# A helical minibinder against a carboxymuconolactone decarboxylase family protein

The binder covers a mostly helical surface of a carboxymuconolactone decarboxylase family protein from Actinomycetes. Leucines, tyrosines and histidines fill the middle of this patch, with charged side chains and loops around its edges. The binder has 87 residues and four helices.

Target sequence: MPFGGSLARRESELVILTVATERRCEYEREHHRLLGRRAGLTPAEIEGILADETVASLSPREQVLRESARVLVRTKDLDDVQWAALRRMTTEREAIELLLLVGHYDVLATTLTTLRLEPDKHR

Starting binder: MKEKRKEARRLYKEEALKIINDPEPDYDKAKKLFLSASLNPYVSPSLKKLVIFVDWYAEAREGGGNKKFIEIAEKLIEVYLKEVDEE

In silico complex, binder last:
Amino acid sequence: MPFGGSLARRESELVILTVATERRCEYEREHHRLLGRRAGLTPAEIEGILADETVASLSPREQVLRESARVLVRTKDLDDVQWAALRRMTTEREAIELLLLVGHYDVLATTLTTLRLEPDKHR
Amino acid sequence: MKEKRKEARRLYKEEALKIINDPEPDYDKAKKLFLSASLNPYVSPSLKKLVIFVDWYAEAREGGGNKKFIEIAEKLIEVYLKEVDEE
Repeated sequence: MPFGGSLARRESELVILTVATERRCEYEREHHRLLGRRAGLTPAEIEGILADETVASLSPREQVLRESARVLVRTKDLDDVQWAALRRMTTEREAIELLLLVGHYDVLATTLTTLRLEPDKHR
Repeated sequence: MKEKRKEARRLYKEEALKIINDPEPDYDKAKKLFLSASLNPYVSPSLKKLVIFVDWYAEAREGGGNKKFIEIAEKLIEVYLKEVDEE
């Protein structure tokens, strides 16, 4: 299917939760607790990501995806060492998809925060 | 080149409309659609924008949603769907 991405659903949600944590975006944090569970992240993994804590149960590939997302949000770049670390764990397509995914959710976090959009059902 | 752009428009618009018209929009499909469109050189700028806002719509609908966010996404979809149709 020409529309399929190469990142797994679990991996995409891990990245999204990381962006939500870095941006402190309440909407995305609450919304993606549920979506993360549906994608196969455990409650312990989700809360660890949202608290910006070490999450030992993540695979080496997932640790690199998470760290890359964190760096991208904080610095808007990956240096050569960081890029190499990502590329050891991903195909070129997967790495580019990560950049696009992080950028998308960073823009969305800005939009939601600036417009003061809050979850209707975060209780 | 011209034929590839016409085929991309047909394919991506068709998939976008399926998501919009689904009573329970497929969030994962919407995300994959915008990622795919972003990487396709034959997808026009307007069509790229359309599928981004289809993803916003699907995300806003997931998990109970947010009425204001849904309305914003719907208005943006309407704008860019019209632009795509006028190409």

All structures and binding effects here are computed, not measured. Each trial modifies the template, the best design so far, and is compared with it.

## Helix 4 and the loop before it

Trial 1. As a result of Leu33Phe, Lys67Ile and Phe69Asp, predicted affinity falls sharply, and no reliable complex emerges. In the template, binder Leu33 meets target Phe3, the Lys67 backbone hydrogen-bonds to target Asp120, and Phe69 lies against target Tyr27, Leu108, Leu112 and Leu117. A carboxylate in that oily patch is a plausible cost, though the substitutions cannot be separated.

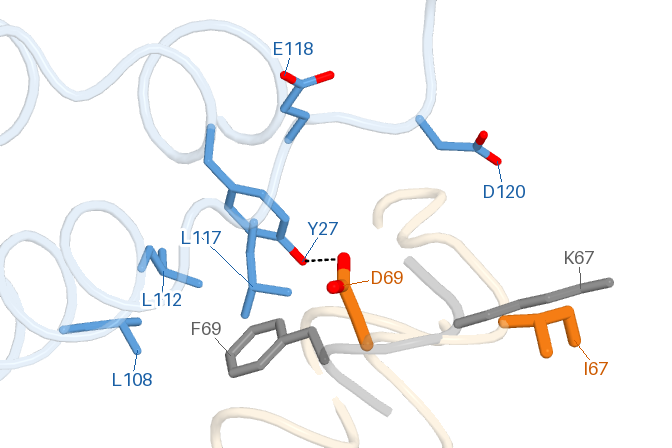
Phe69Asp and Lys67Ile near target Tyr27, Leu108, Leu112, Leu117 and Asp120, with old side chains gray, new ones orange and target residues blue. Throughout, dashed lines are the polar contacts of just the one model drawn; the discussion ignores those that don't recur across predictions.

Trial 2. The Gly65Ala variant is predicted to bind about as well as the template. This loop position only grazes target Tyr27 and Asp120, and as alanine just Asp120. Binder Leu39 gains contact with target Arg93, while Lys67 loses its backbone hydrogen bond to target Asp120. The methyl group seems tolerated, but is not adopted.

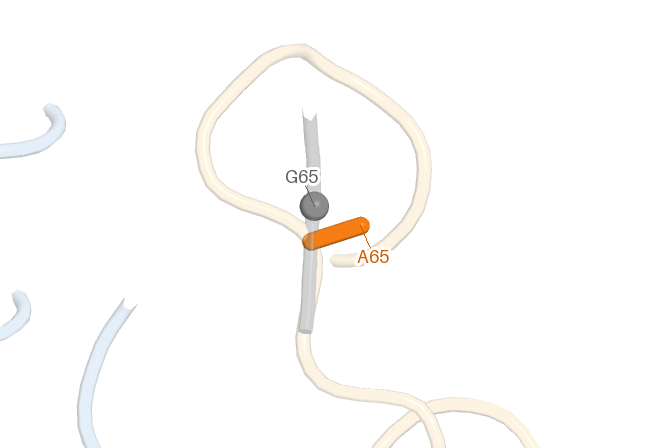
Gly65Ala, with no target residue near enough to draw.

## Helix 3 and its surroundings

Trial 3. If you make Ala60Trp in this binder, predicted binding goes down, and the placement on the target becomes uncertain. Binder Ala60 just brushes target Tyr27, and an indole may be too bulky to fit there.

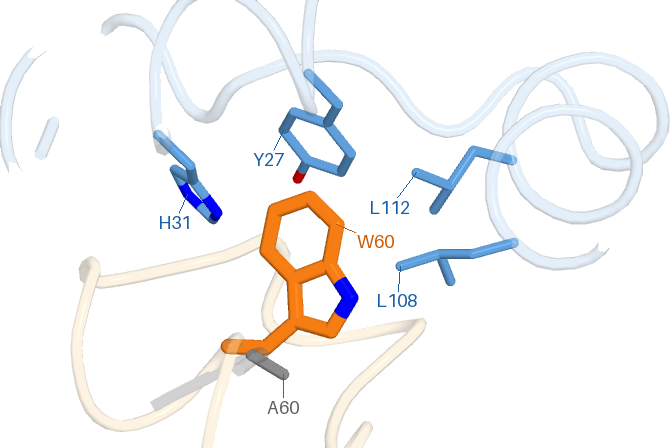
Ala60Trp beside target Tyr27, His31, Leu108 and Leu112.

Trial 4. If Phe53Tyr is introduced, binding is expected to improve. Neither ring makes lasting contact with the target. Binder Leu39 gains target Arg93 and Lys67 loses its bond to target Asp120, but the same shifts brought no benefit in trial 2, so the contacts leave the gain unexplained. Tyr53 joins the template.

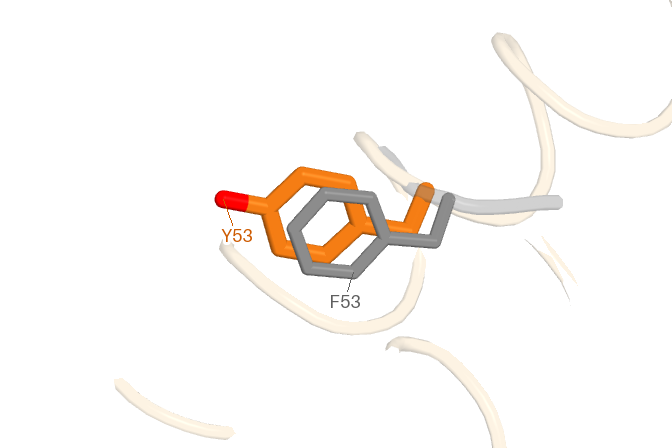
Phe53Tyr, with no target residue within drawing range.

Trial 5. As a result of Glu59Ser, computed affinity decreases. Binder Glu59 rests against target His31 and Tyr105 and hydrogen-bonds to His32 and Tyr105, although it sits near the like charge of target Glu28. Serine keeps only the backbone bond to target His31. In this template, the lost contacts apparently outweigh both the relieved repulsion and new contacts of binder Tyr12, Glu15 and Leu33 with target Phe3.

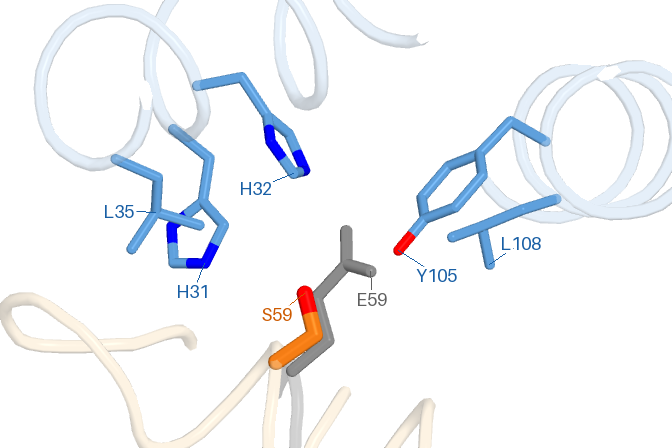
Glu59Ser with target His31, His32, Leu35, Tyr105 and Leu108.

Trial 6. The variant combining Lys29Tyr, Glu59Ser and Ala60Leu is predicted to bind far less avidly than the template, and lacks a dependable binding mode. Binder Lys29 has no persistent target contact to lose. Ser59 is already unfavorable on this template, and leucine may add crowding near target Tyr27, but their shares are unknown.

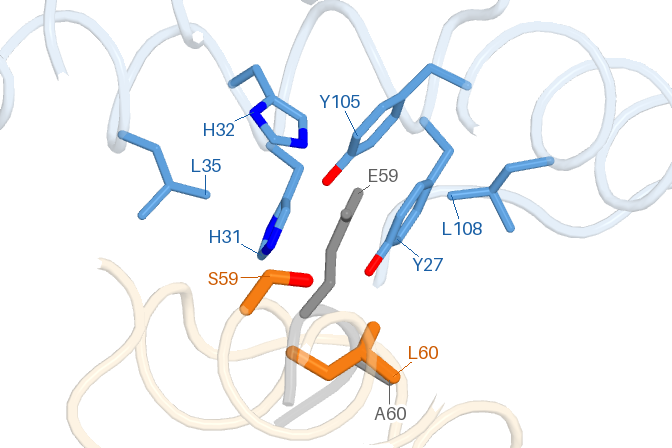
Glu59Ser and Ala60Leu near target Tyr27, His31, His32 and Tyr105.

## Contacts across helices 2 to 4

Trial 7. If you make Leu39Arg, Gly65Asn and Phe69Tyr together, modelled binding goes down. Binder Leu39 lies against target Arg93, Ile96 and Leu100. Arginine forms a salt bridge with target Glu97, but gives up Ile96 and Leu100 and brings positive charge close to Arg93. Binder Asn65 makes no steady contact, and Tyr69 keeps the phenylalanine's partners. The lost hydrophobic contact at 39 is a possible cause, untested alone.

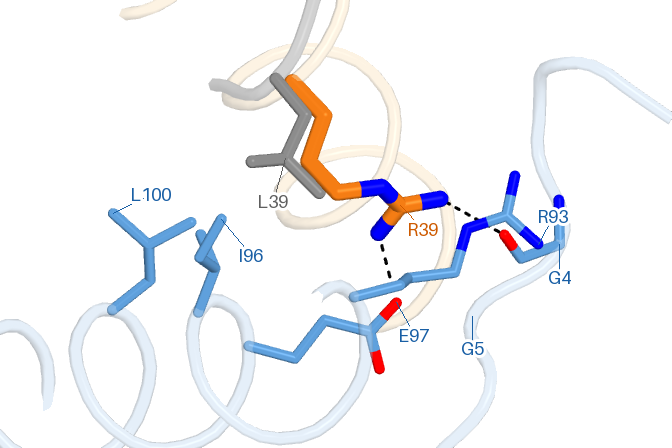
Leu39Arg among target Arg93, Ile96, Glu97 and Leu100.

Trial 8. If Lys29Tyr, Asp55Glu and Phe69Ala are introduced, binding is predicted to improve. Binder Tyr29 reaches target Met1 and Phe3, where lysine had no regular partner. Glu55, a methylene longer than aspartate, keeps the hydrogen bond to target His104, adds one to Tyr105 and leans on both rings. Ala69 gives up target Leu108 and Leu112 and only skims Tyr27 and Leu117.

Elsewhere, binder Trp56 hydrogen-bonds to target His104, binder Leu35 meets target Glu97, and binder Glu59 loses its bond to target Tyr105. No single substitution can be credited, but a large ring at 69 is evidently dispensable in this combination. All three enter the template.

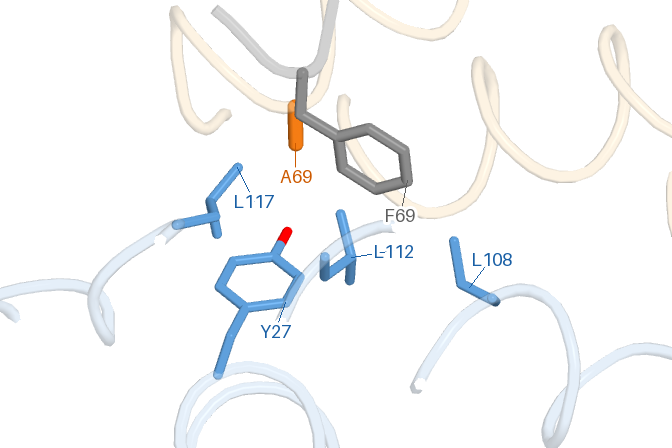
Phe69Ala facing target Tyr27, Leu108, Leu112 and Leu117.

## Helix 3 beside target His31

Trial 9. As a result of Glu59Ser on the updated template, predicted affinity drops steeply, and the complex cannot be modelled with confidence. Binder Glu59 here contacts target His31, bonds to it through the backbone and hydrogen-bonds to His32. Even without its bond to target Tyr105, the glutamate seems to help anchor helix 3 in this setting.

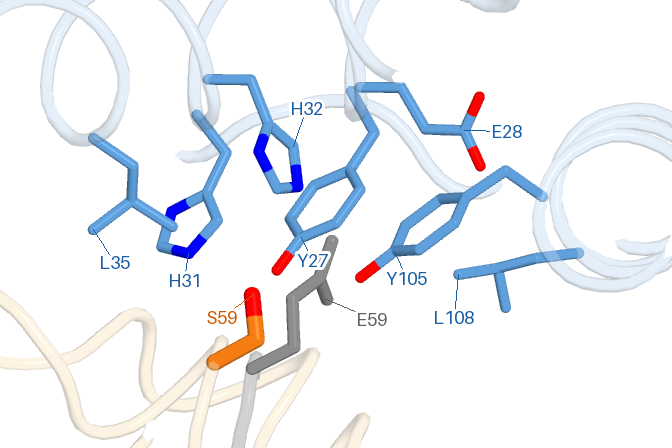
Glu59Ser near target Glu28, His31, His32 and Tyr105.

Trial 10. The Ala60Leu variant is expected to bind much less avidly than the template, with no convincing docked arrangement. Binder Ala60 lightly touches target Tyr27 and His31. As with tryptophan, the result suggests that extra bulk is hard to accommodate beside these rings.

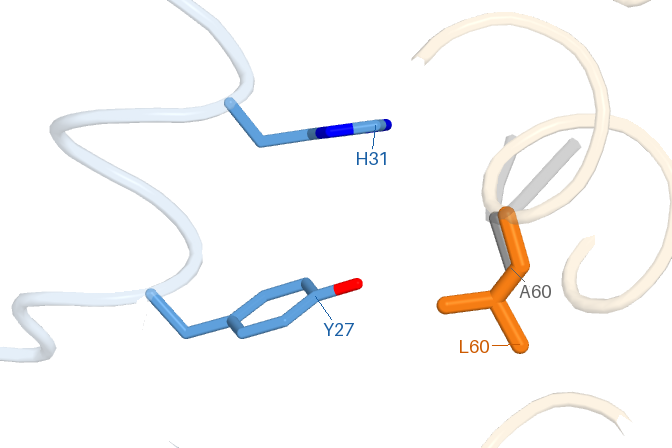
Ala60Leu next to target Tyr27 and His31.

## The paired faces of helices 2 and 3

Trial 11. If you make Lys32Arg, Leu39Val and Glu59Phe, computed binding goes far down, leaving the binder's position unresolved. Binder Lys32 is only marginally in contact with target Phe3. Valine shortens the side chain that reaches target Leu100, and phenylalanine cannot reproduce the glutamate's hydrogen bond to target His32. Any of the changes could contribute.

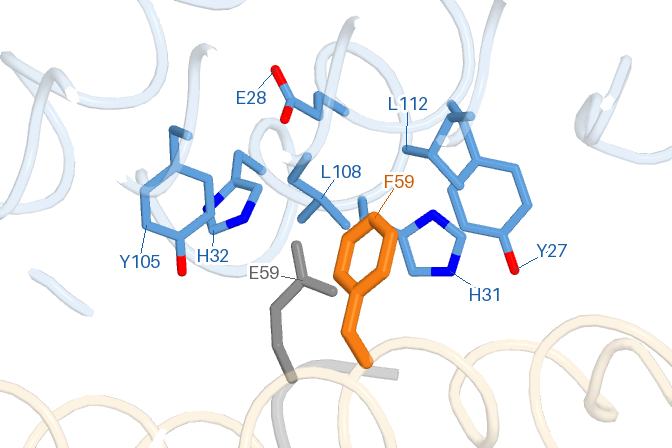
Glu59Phe with target Tyr27, Glu28, His31, His32 and Tyr105.

Trial 12. If Tyr29Met, Leu39Arg and Glu55Gln are introduced, binding is predicted to weaken greatly, and no trustworthy complex results. The changes remove the binder's ring at target Met1 and Phe3, place a charge by target Leu100, and neutralize the carboxylate bonded to target His104 and Tyr105. Arg39 again appears in an unfavorable combination, which is suggestive without isolating it.

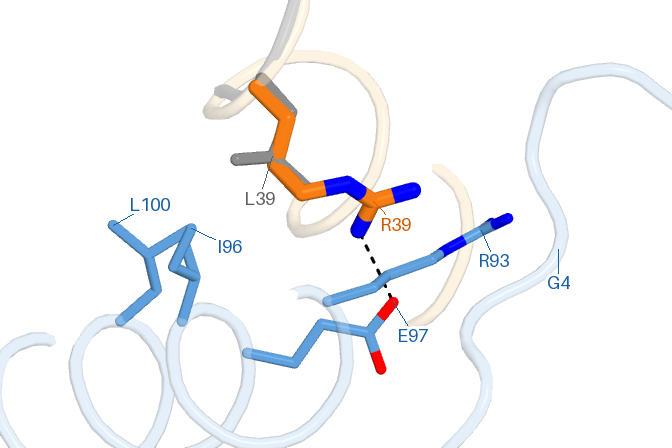
Leu39Arg near target Arg93, Ile96, Glu97 and Leu100.

Trial 13. As a result of Leu35Phe, Ile52Gly and Glu59Ser, predicted affinity increases. Binder Phe35 keeps contact with target Glu97 and exchanges Leu100 for Leu101. Where Ile52 leaned on target His104, Gly52 hydrogen-bonds to it through the backbone. Ser59 retains the backbone bond to target His31 and, unlike in trial 5, bonds to His32, with no charge to oppose target Glu28.

Binder Phe34 gains target Leu100, Trp56 gains target Tyr27, and Lys31 meets target Ser12. Binder Tyr27 loses its bond to target Tyr105, Lys31 its salt bridge with target Glu13, and Glu55 its packing against target His104. Perhaps removing the isoleucine lets helix 3 settle where a short serine suffices. Since Glu59Ser alone is predicted to hurt, the gain depends on one or both accompanying substitutions. All three are carried forward.

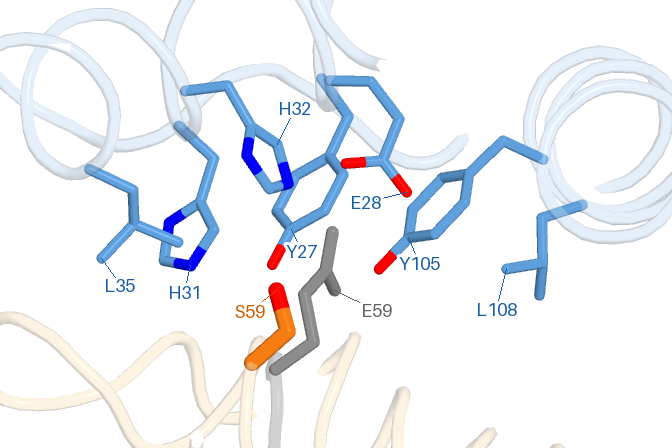
Glu59Ser alongside target Glu28, His31, His32 and Tyr105.

Trial 14. The variant with Leu11Met, Phe34Val and Tyr53Arg is predicted to bind far less avidly than the template, and finds no well-defined placement. Binder Leu11 has no consistent target contact, and Tyr53 only grazes target Leu108. Phe34 lies against target Leu100 and His104, so shrinking it may leave a gap, though Arg53 could also disturb the binder's fold.

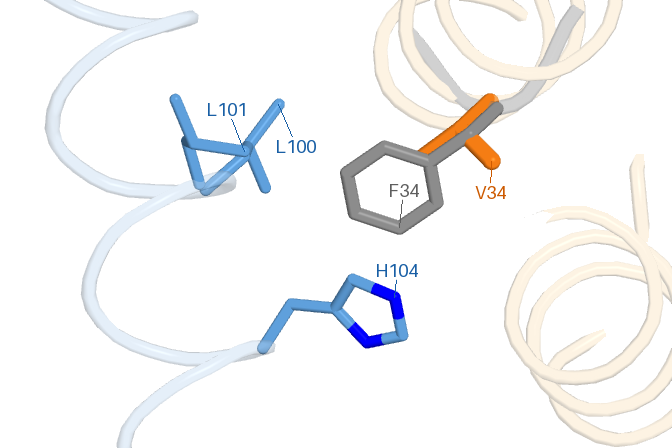
Phe34Val, laid onto the earlier design's pose, with target Leu100, Leu101 and His104.

## The flanks of the interface

Trial 15. If you make Ser38Gly, Ala60Leu and Asn66Ser, modelled binding goes down. Binder Gly38 keeps little of the serine's contact with target Leu100. Leu60 now fits against target Tyr27 and His31, while Ser66 hydrogen-bonds to that tyrosine but gives up the asparagine's bond to target Asp120. Despite some gains elsewhere, binder Tyr29, Lys32 and Ser36 all lose target Phe3. Added bulk at 60 might shift the whole binder, but the cause is not isolated.

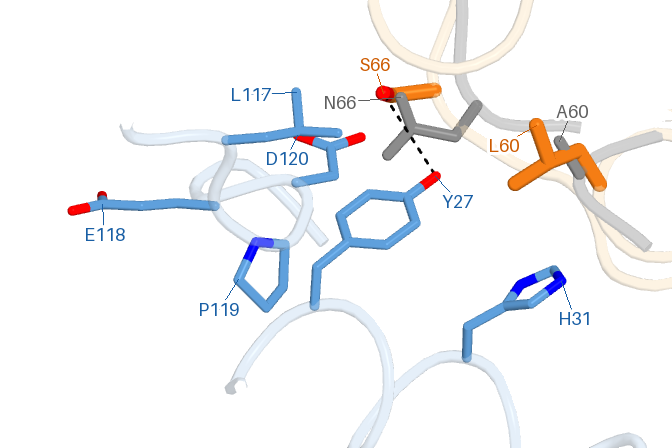
Asn66Ser and Ala60Leu near target Tyr27, His31 and Asp120.

Trial 16. If Tyr27Trp is introduced into the binder, binding is expected to weaken greatly. Binder Tyr27 hydrogen-bonds to target Glu13 and rests on target Leu35. Tryptophan spreads across target Arg9, Glu13, Ile16, His32 and Leu35, but loses that hydrogen bond. Binder Lys31 leaves target Ser12 and sits near the like charge of Arg9, Lys32 loses target Phe3, and Glu62 loses its salt bridge with target Arg38. Broader contact apparently cannot repay the disrupted polar pairings.

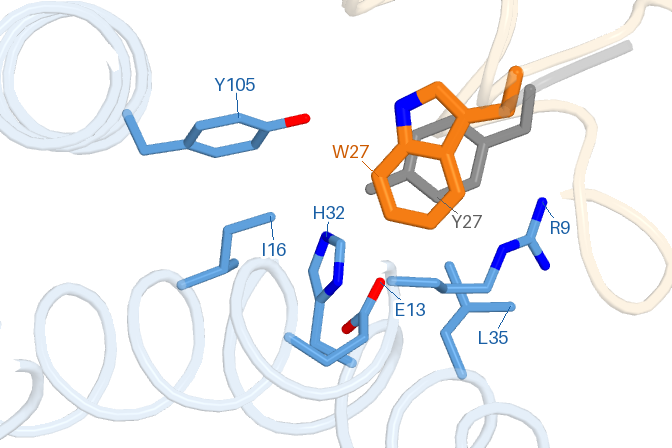
Tyr27Trp among target Arg9, Glu13, Ile16, His32, Leu35 and Tyr105.

## The resulting interface

The best design overall comes from trial 13 and carries Lys29Tyr, Leu35Phe, Ile52Gly, Phe53Tyr, Asp55Glu, Glu59Ser and Phe69Ala. It is predicted to bind far better than the starting binder, with a confidently modelled interface.

Final binder: MKEKRKEARRLYKEEALKIINDPEPDYDYAKKLFFSASLNPYVSPSLKKLVGYVEWYASAREGGGNKKAIEIAEKLIEVYLKEVDEE

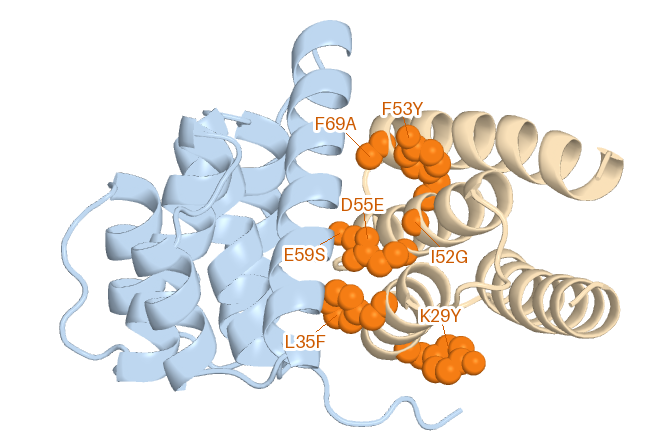
The whole final complex, with the target pale blue, the binder pale orange and side chains that differ from the start as orange spheres.

The predictions favor hydrophobic cover on the target's nonpolar patches. Binder Tyr29 and Leu33 meet target Phe3, while Phe34, Phe35 and Leu39 cover target Leu100 and Leu101. Binder Trp56 spans target Tyr27, Leu108, Leu112 and Leu117, with a small Ala69 nearby. Tyr53 is favored for reasons the contacts do not show.

The target's polar groups call for matched partners: binder Tyr27 for target Glu13, Glu55 for target His104 and Tyr105, and Asn66 for target Asp120. Binder Asp28 and Glu62 form salt bridges with target Arg9 and Arg38. Binder position 59 wants a hydrogen bond to target His32, from glutamate, or from serine when accompanied by Phe35 and Gly52.

The predictions argue most directly against enlarging binder Ala60, placing tryptophan at 27, or shortening Glu59 on its own. On evidence from combinations only, they also discourage charge at 39 or 69 and a smaller side chain at 34.